# Fitting a nanobody to a DUF2007 protein

The starting design is a nanobody that lies across a helix and a neighboring strand of its target, a DUF2007 domain-containing protein. All structures and binding outcomes here come from computation, not measurement.

Target: MEKNWVKIYTSTNYYQSEMVKQALAGQDIETVLLNKQDSSHRTFGNIEVYVHQSNFSDAIEILILNQIIL

Starting design: QVQLVESGGGLVQPGGSLRLSCVASGFSFEDSEYYLMGWFRQAPGKEREGLSRIYSGDGGVTSYSDSVKGRFTISRDNAKNTVYLQMNSLKPEDTAVYYCARQEFTPGYEDNYLYWGQGTQVTVSS

This is the structural model for those sequences.
């Protein structure tokens, strides 16, 4: 991932990571989803959600307040 | 070399209270903004369960799992580098090893570090 971006969330469930991306995007926080599950086994790897470090505080608060991360 | 040490566990009757402490060393709660502190627990034969998180941005935002909301309170004391978990109205199903955790969100790195304490046993039984 680029130097100034932070992995804010990760899951083995694509739909969970996509919902997190959409929740952040709905608050005008730019997000990047990186799917590392391109293996044919499909039981390995994560779907990662990144935000720019300048948005870290806003993003993390959204995740905490919505109980997305515990 | 981040270290987290939990204390305050023990045996307590149902309906009782305990206060867990997590003392941190190797960093200061005042130094970096790219981290979370939290409490987790693991009962025998079960997966580790997240209980509460605290982020000390402007307002000290907190969250709780539904299983502990209203009974447990996370707090922190930056001068003591300590995070607390006040546990009230304890139930037998709260019996577990309780862990303090620090999750770092390092910009530019693909792997975030997650640091764990050694845990403290809480047993709720008559």
């Amino acid at each position: 991932m680029e130097k100034n971006w932070v992995k804010i969330y990760t899951s083995t469930n694509y739909y969970q990571s996509e919902m997190v991306k959409q929740a952040l995007a709905g608050q005008d926080i730019e997000t990047v989803l990186l799917n590392k599950q391109d293996s044919s086994h499909r039981t390995f790897g994560n779907i990662e959600v990144y935000v720019h470090q300048s948005n870290f505080s806003d993003a993390i608060e959204i995740l905490i307040l919505n109980q997305i991360i515990l | 070399q981040v270290q987290l040490v939990e204390s305050g566990g023990g045996l307590v009757q149902p309906g009782g209270s305990l206060r867990l402490s997590c003392v941190a060393s190797g960093f200061s709660f005042e130094d970096s903004e790219y981290y979370l502190m939290g409490w987790f627990r693991q009962a025998p034969g079960k997966e580790r369960e997240g209980l509460s998180r605290i982020y000390s941005g402007d307002g000290g935002v907190t969250s709780y799992s539904d299983s502990v909301k209203g009974r447990f309170t996370i707090s922190r004391d930056n001068a003591k580098n300590t995070v607390y978990l006040q546990m009230n109205s304890l139930k037998p199903e709260d019996t577990a090893v309780y862990y303090c955790a620090r999750q770092e969100f390092t910009p530019g790195y693909e792997d975030n570090y997650l640091y764990w304490g050694q845990g403290t046993q809480v047993t709720v039984s008559s």

Numbering is sequential along each chain, not by an antibody scheme. The binder's Tyr34 and Leu36 (CDR1), Tyr55 and Val61 (CDR2) and framework Ser63 cover the helix, while its Arg53 (CDR2) reaches the target's C-terminus. CDR3 follows the strand, packing through Phe105 and Pro107 and hydrogen bonding through Gly108, Glu110 and Asn112. Every mutation is in the binder and is made on the best design so far.

## The helix face

Problem: What does Leu36 to Tyr do?

Solution: The mutant scores far below the starting design. Leucine rests against target Ile60 and Ile69, where a larger ring with a polar tip may not fit, although the mutant cannot be placed reliably.

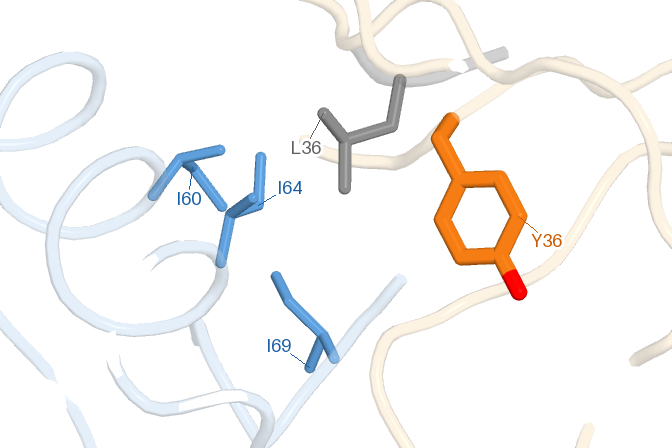
Leu36 to Tyr, with the old side chain gray, the new one orange, and target Ile60, Ile64 and Ile69 blue. Here and below, any dashes link polar atoms that lie close in one sampled model; the text follows the consensus of the predictions, so the two can differ.

Problem: How do Tyr34 to Ile, Arg53 to Ile, Thr62 to Lys and Gly108 to Glu fare together?

Solution: The calculation strongly disfavors them. Originally, Tyr34 meets target Gln53 and Phe56, and Gly108 makes backbone hydrogen bonds with target Lys3 and Trp5. Either contact could suffer, but no dependable structure emerges and no single mutation can be blamed.

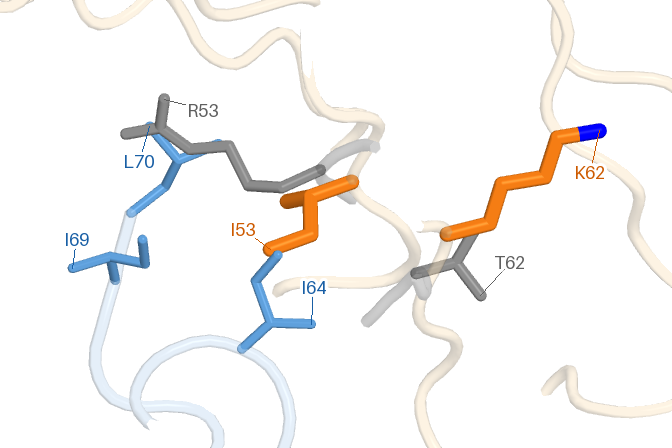
Arg53 to Ile and Thr62 to Lys, with target Ile64, Ile69 and Leu70.

Problem: What follows from Val61 to His?

Solution: It is predicted to weaken binding. Valine sits against target Glu61, Ile64 and Leu65. Histidine's placement is uncertain, but it may be too bulky or polar for this mostly hydrophobic patch.

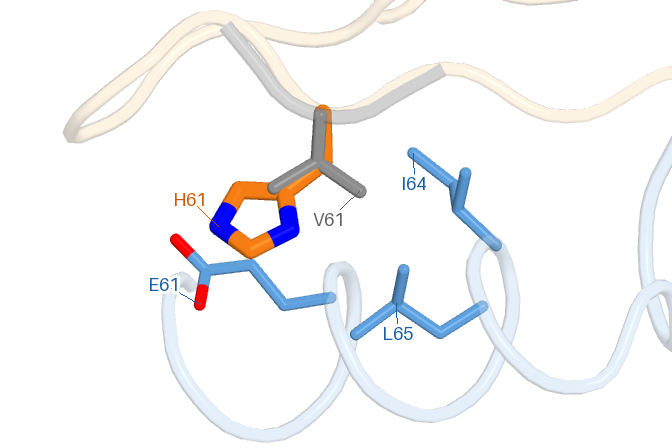
Val61 to His, laid onto the earlier pose, with target Glu61, Ile64 and Leu65.

Problem: What about combining Tyr55 to Phe, Val61 to Ile, Tyr109 to Phe and Asn112 to Glu?

Solution: This mutant scores far below the start. It removes the hydroxyl with which Tyr55 bonds to target Ser57 and replaces the amide that bonds to the backbone of target Lys7. Both may matter, though the new pose is unresolved.

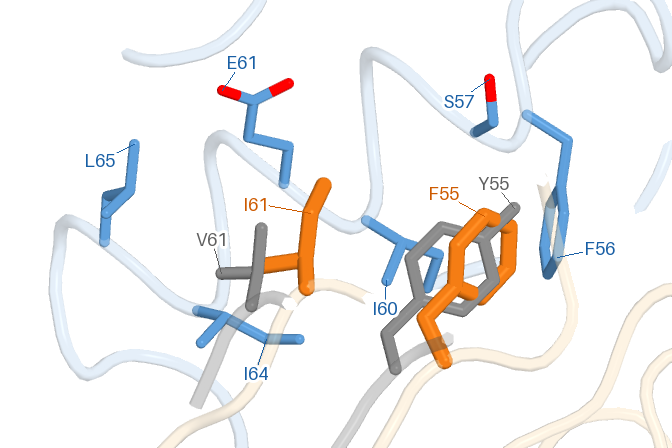
Tyr55 to Phe and Val61 to Ile, with target Phe56, Ser57, Glu61 and Ile64.

Problem: How does Val61 to Ala compare?

Solution: The calculation favors it, making it the best design so far. Alanine keeps valine's contacts with target Glu61, Ile64 and Leu65. Target Ile69 gains packing from binder Arg53 and a backbone hydrogen bond with binder Ser63, so the smaller side chain may let its neighbors settle.

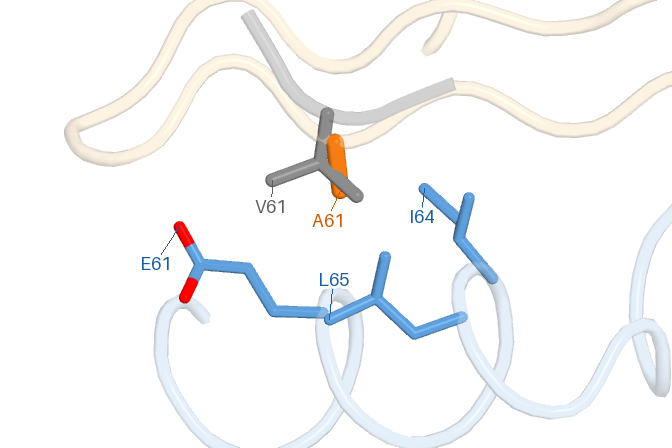
Val61 to Ala, with target Glu61, Ile64 and Leu65.

Problem: What does Gly59 to Leu do in CDR2?

Solution: It scores far below the Ala61 design. Glycine only grazes target Glu61, whereas leucine packs against it and adds a backbone hydrogen bond. However, the binder shifts: Leu36 leaves target Ile60 and Ile69, and Tyr34 trades target Gln53 for Ser57. The losses may outweigh the local gain.

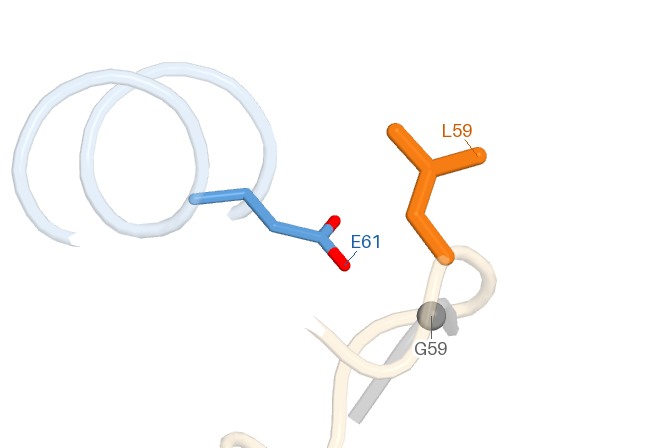
Gly59 to Leu, with target Glu61.

Problem: How does Leu36 to His fare?

Solution: Predicted binding weakens sharply. In the best design so far, leucine touches target Ile60, Ile64 and Ile69. Histidine, like tyrosine, yields no trustworthy pose, suggesting that polar rings suit this aliphatic cluster poorly.

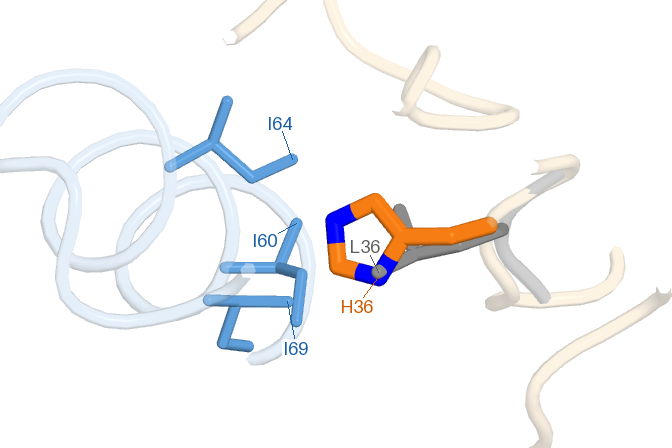
Leu36 to His, laid onto the earlier pose, with target Ile60, Ile64 and Ile69.

## The strand edge and aromatic contacts

Problem: What happens with Asn112 to Asp?

Solution: The calculation disfavors it. Asparagine hydrogen bonds to the backbone of target Lys7, while aspartate hardly contacts that residue. The shapes are similar, so the likely difference is that the amide can donate a hydrogen bond and the carboxylate cannot.

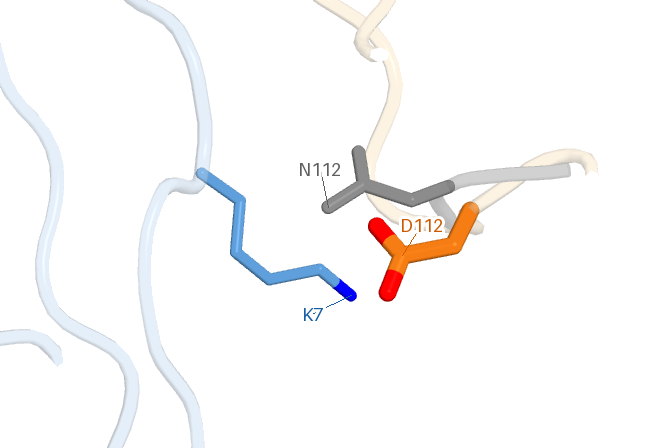
Asn112 to Asp, with target Lys7.

Problem: What does Tyr55 to Phe do alone?

Solution: It scores far below the best design so far. The ring still meets target Ser57, Ile60 and Ile64, but loses the Ser57 hydrogen bond and its packing with Phe56 and Glu61. Binder Ala61 also leaves target Glu61. The hydroxyl probably helps seat the ring on the helix.

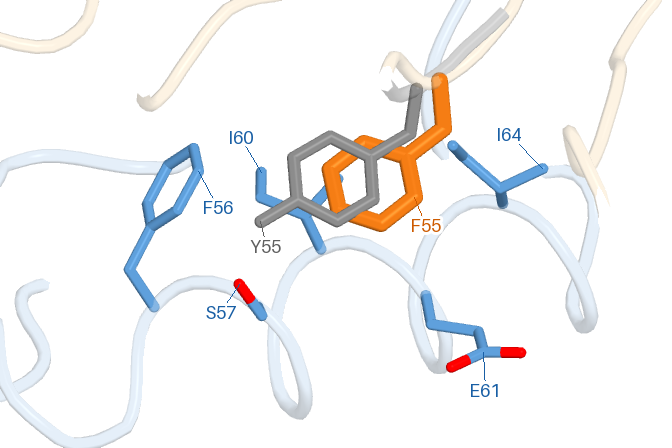
Tyr55 to Phe, with target Phe56, Ser57, Ile60, Glu61 and Ile64.

Problem: What comes of Glu33 to Thr, Tyr34 to Leu, Asp58 to Leu and Phe105 to Met?

Solution: The set is heavily disfavored by the calculation. Binder Tyr34 and Phe105 both lean on target Phe56, and Phe105 also reaches target Val6, Ile8 and Ile60. Losing both rings is a plausible cause, but the mutations are not separated and the pose is uncertain.

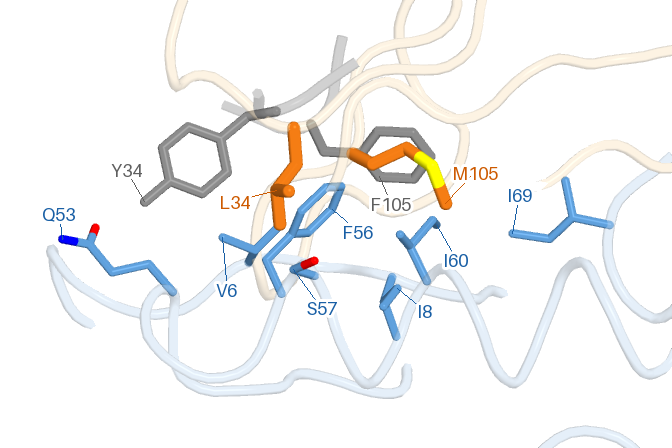
Phe105 to Met and Tyr34 to Leu, laid onto the earlier pose, with target Val6, Ile8, Gln53 and Phe56.

## The C-terminus and surrounding binder loops

Problem: How does Arg53 to Val compare?

Solution: It is predicted to strengthen binding and is carried forward with Ala61. Arginine lies against target Ile69 and Leu70; valine meets Ile64 and Leu70. A compact, uncharged side chain plausibly suits these hydrophobic neighbors better.

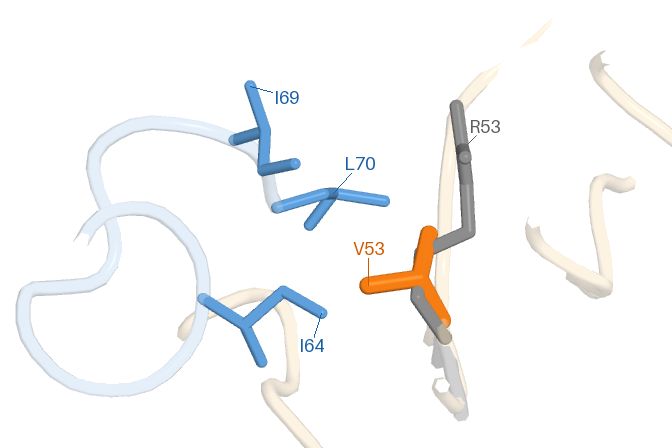
Arg53 to Val, with target Ile64, Ile69 and Leu70.

Problem: What does Pro107 to Thr do?

Solution: The mutant scores far below the Val53 design. Proline contacts target Asn4 and Val6, and its ring restricts the backbone, which may hold CDR3 in shape. With threonine, no reliable arrangement is found.

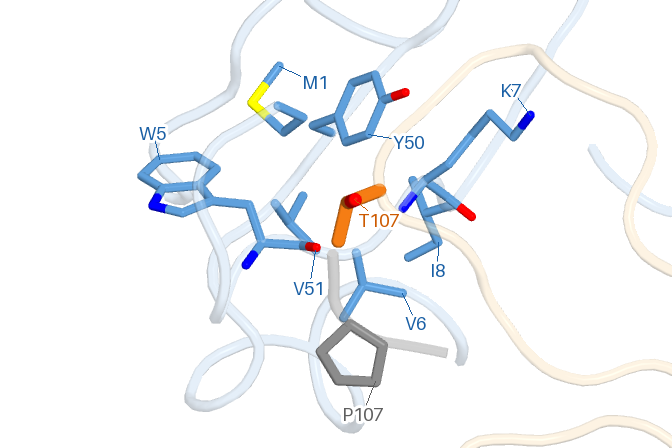
Pro107 to Thr, laid onto the earlier pose, with target Trp5, Val6, Lys7 and Ile8.

Problem: How do Phe29 to Ser, Gly59 to Leu, Ala61 to Val and Tyr109 to Arg fare together?

Solution: The mutant scores above the best design so far, and all four mutations are kept. Binder positions 29 and 109 have no steady contact before or after, 59 still just brushes target Glu61, and 61 keeps its partners. Binder Glu110 gains a salt bridge to target Lys36, while Leu36 loses target Ile60, and Val53 and Ser63 lose target Ile64.

These contacts do not clearly explain the gain. The calculation earlier preferred Gly59 and Ala61, so either context matters or the other mutations compensate.

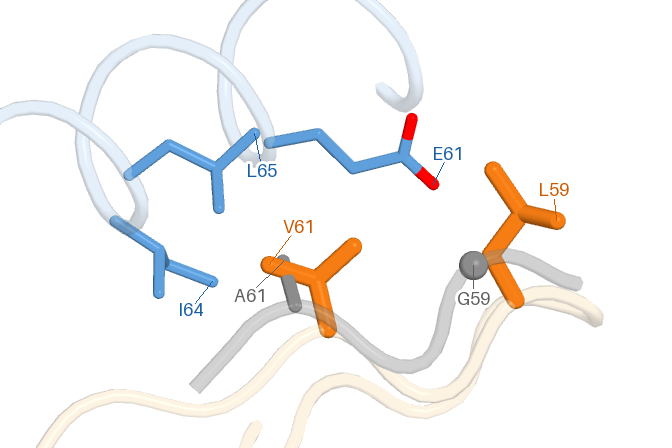
Ala61 to Val and Gly59 to Leu, with target Glu61, Ile64 and Leu65.

## CDR3 on the strand, CDR2 on the helix

Problem: What follows from Asn112 to Phe?

Solution: Binding is predicted to weaken greatly. The backbone bond to target Lys7 disappears, and the ring merely skims target Ile8. Binder Phe105 trades target Ile8 for Ile60, Tyr55 leaves target Phe56, and Ser63 loses its bond to target Leu70. Hydrophobic bulk apparently cannot replace the amide.

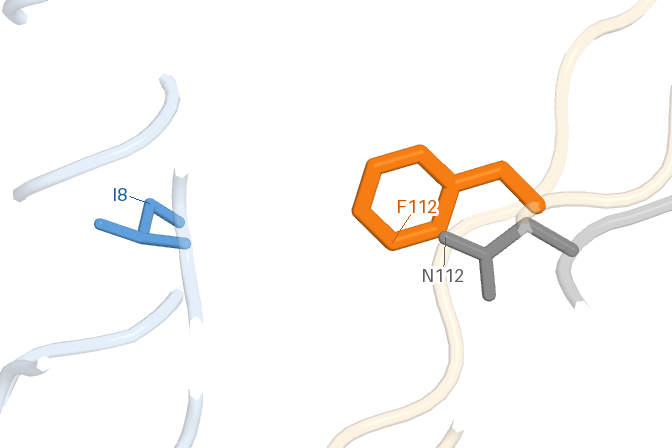
Asn112 to Phe, with the old binder laid onto the new pose beside target Ile8.

Problem: What about Pro107 to Val?

Solution: The calculation strongly disfavors it. Valine keeps proline's current contacts with target Val6 and Gln53 and adds Asn4. Yet binder Gly108 and Ser63 lose their bonds to the backbone of target Lys3 and Leu70, respectively. As with threonine, loop shape may be what suffers.

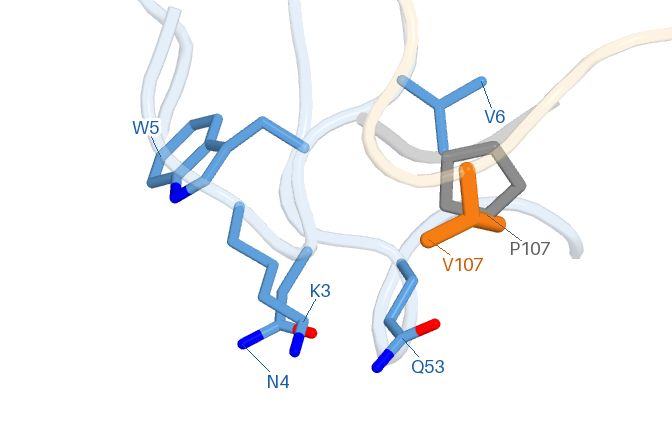
Pro107 to Val, with target Lys3, Asn4, Trp5, Val6 and Gln53.

Problem: How does Tyr55 to Asn fare?

Solution: It scores below the best design so far. Tyrosine spans the helix and bonds to target Ser57, whereas asparagine retains only target Phe56, in a different binder pose. Polarity without the ring's reach seems insufficient.

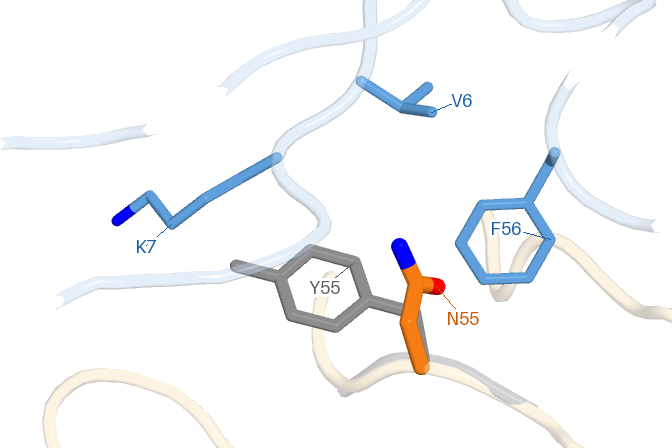
Tyr55 to Asn, with the old binder laid onto the new pose beside target Val6, Lys7 and Phe56.

Problem: What does Asn112 to Thr do?

Solution: Predicted binding falls steeply. Threonine loses the backbone hydrogen bond and scarcely reaches target Lys7. Its hydroxyl can be a donor, but probably sits on too short a side chain.

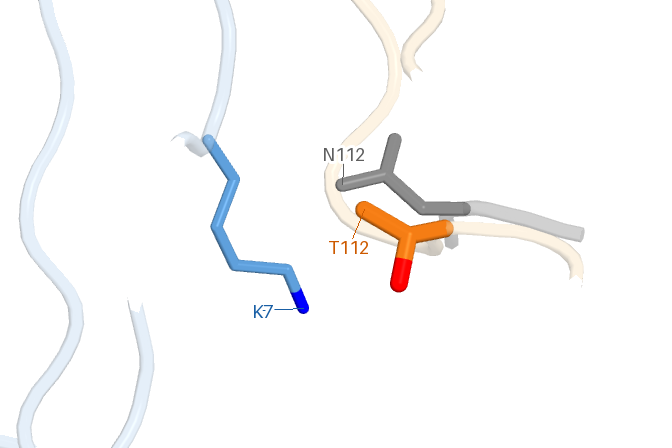
Asn112 to Thr, with target Lys7.

Problem: What comes of Tyr55 to Phe, Leu59 to Gly, Val61 to Ile and Phe105 to Tyr?

Solution: The mutant scores far below the best design so far. Binder Ile61 keeps valine's partners, Gly59 has no steady contact, and Tyr105 adds target Val6 and Ile60. Binder Phe55 loses target Ile64 and the bond to Ser57. That echoes the single Phe55 mutant, though the other mutations may contribute.

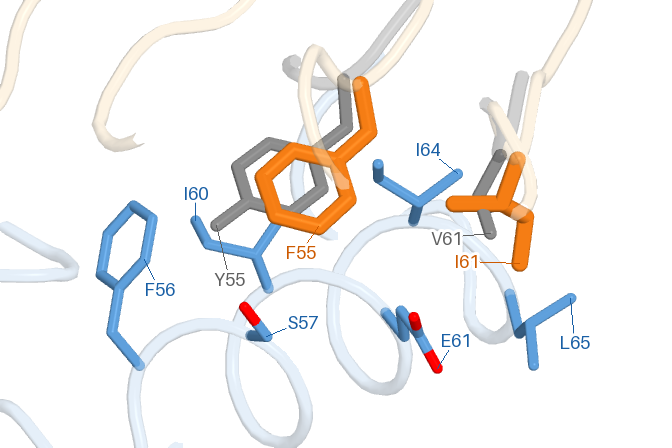
Tyr55 to Phe and Val61 to Ile, with target Phe56, Ser57, Glu61 and Ile64.

## The whole interface

The best design overall scores far above the start. It carries Phe29 to Ser, Arg53 to Val, Gly59 to Leu and Tyr109 to Arg, with valine restored at position 61.

Final design: QVQLVESGGGLVQPGGSLRLSCVASGFSSEDSEYYLMGWFRQAPGKEREGLSVIYSGDLGVTSYSDSVKGRFTISRDNAKNTVYLQMNSLKPEDTAVYYCARQEFTPGREDNYLYWGQGTQVTVSS

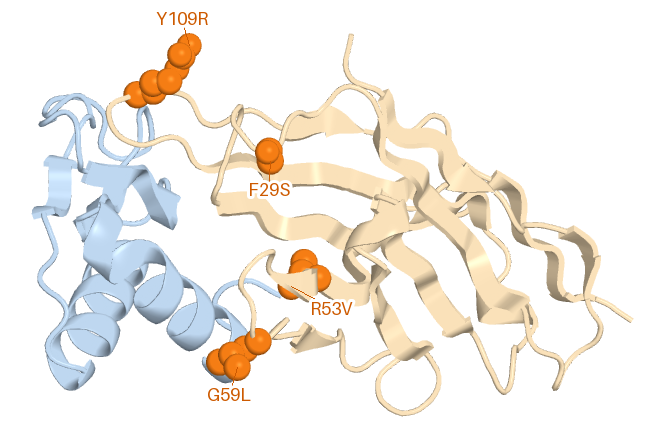
The final complex, with the target pale blue, the binder pale orange and side chains that differ from the start as orange spheres.

On the helix, the predictions favor binder Tyr55, with both ring and hydroxyl, a small nonpolar residue at 61, and valine over arginine at 53, beside target Leu70. Binder Tyr34 and Phe105 supply aromatic packing around target Phe56, although neither is tested alone.

Along the strand, they favor binder Pro107, probably for loop shape, and Asn112 for its amide bond to the target backbone. Binder Gly108 and Glu110 add backbone hydrogen bonds, and Glu110 pairs with target Lys36.

The predictions argue against polar rings at binder position 36, histidine at 61, and extra packing that costs these hydrogen bonds.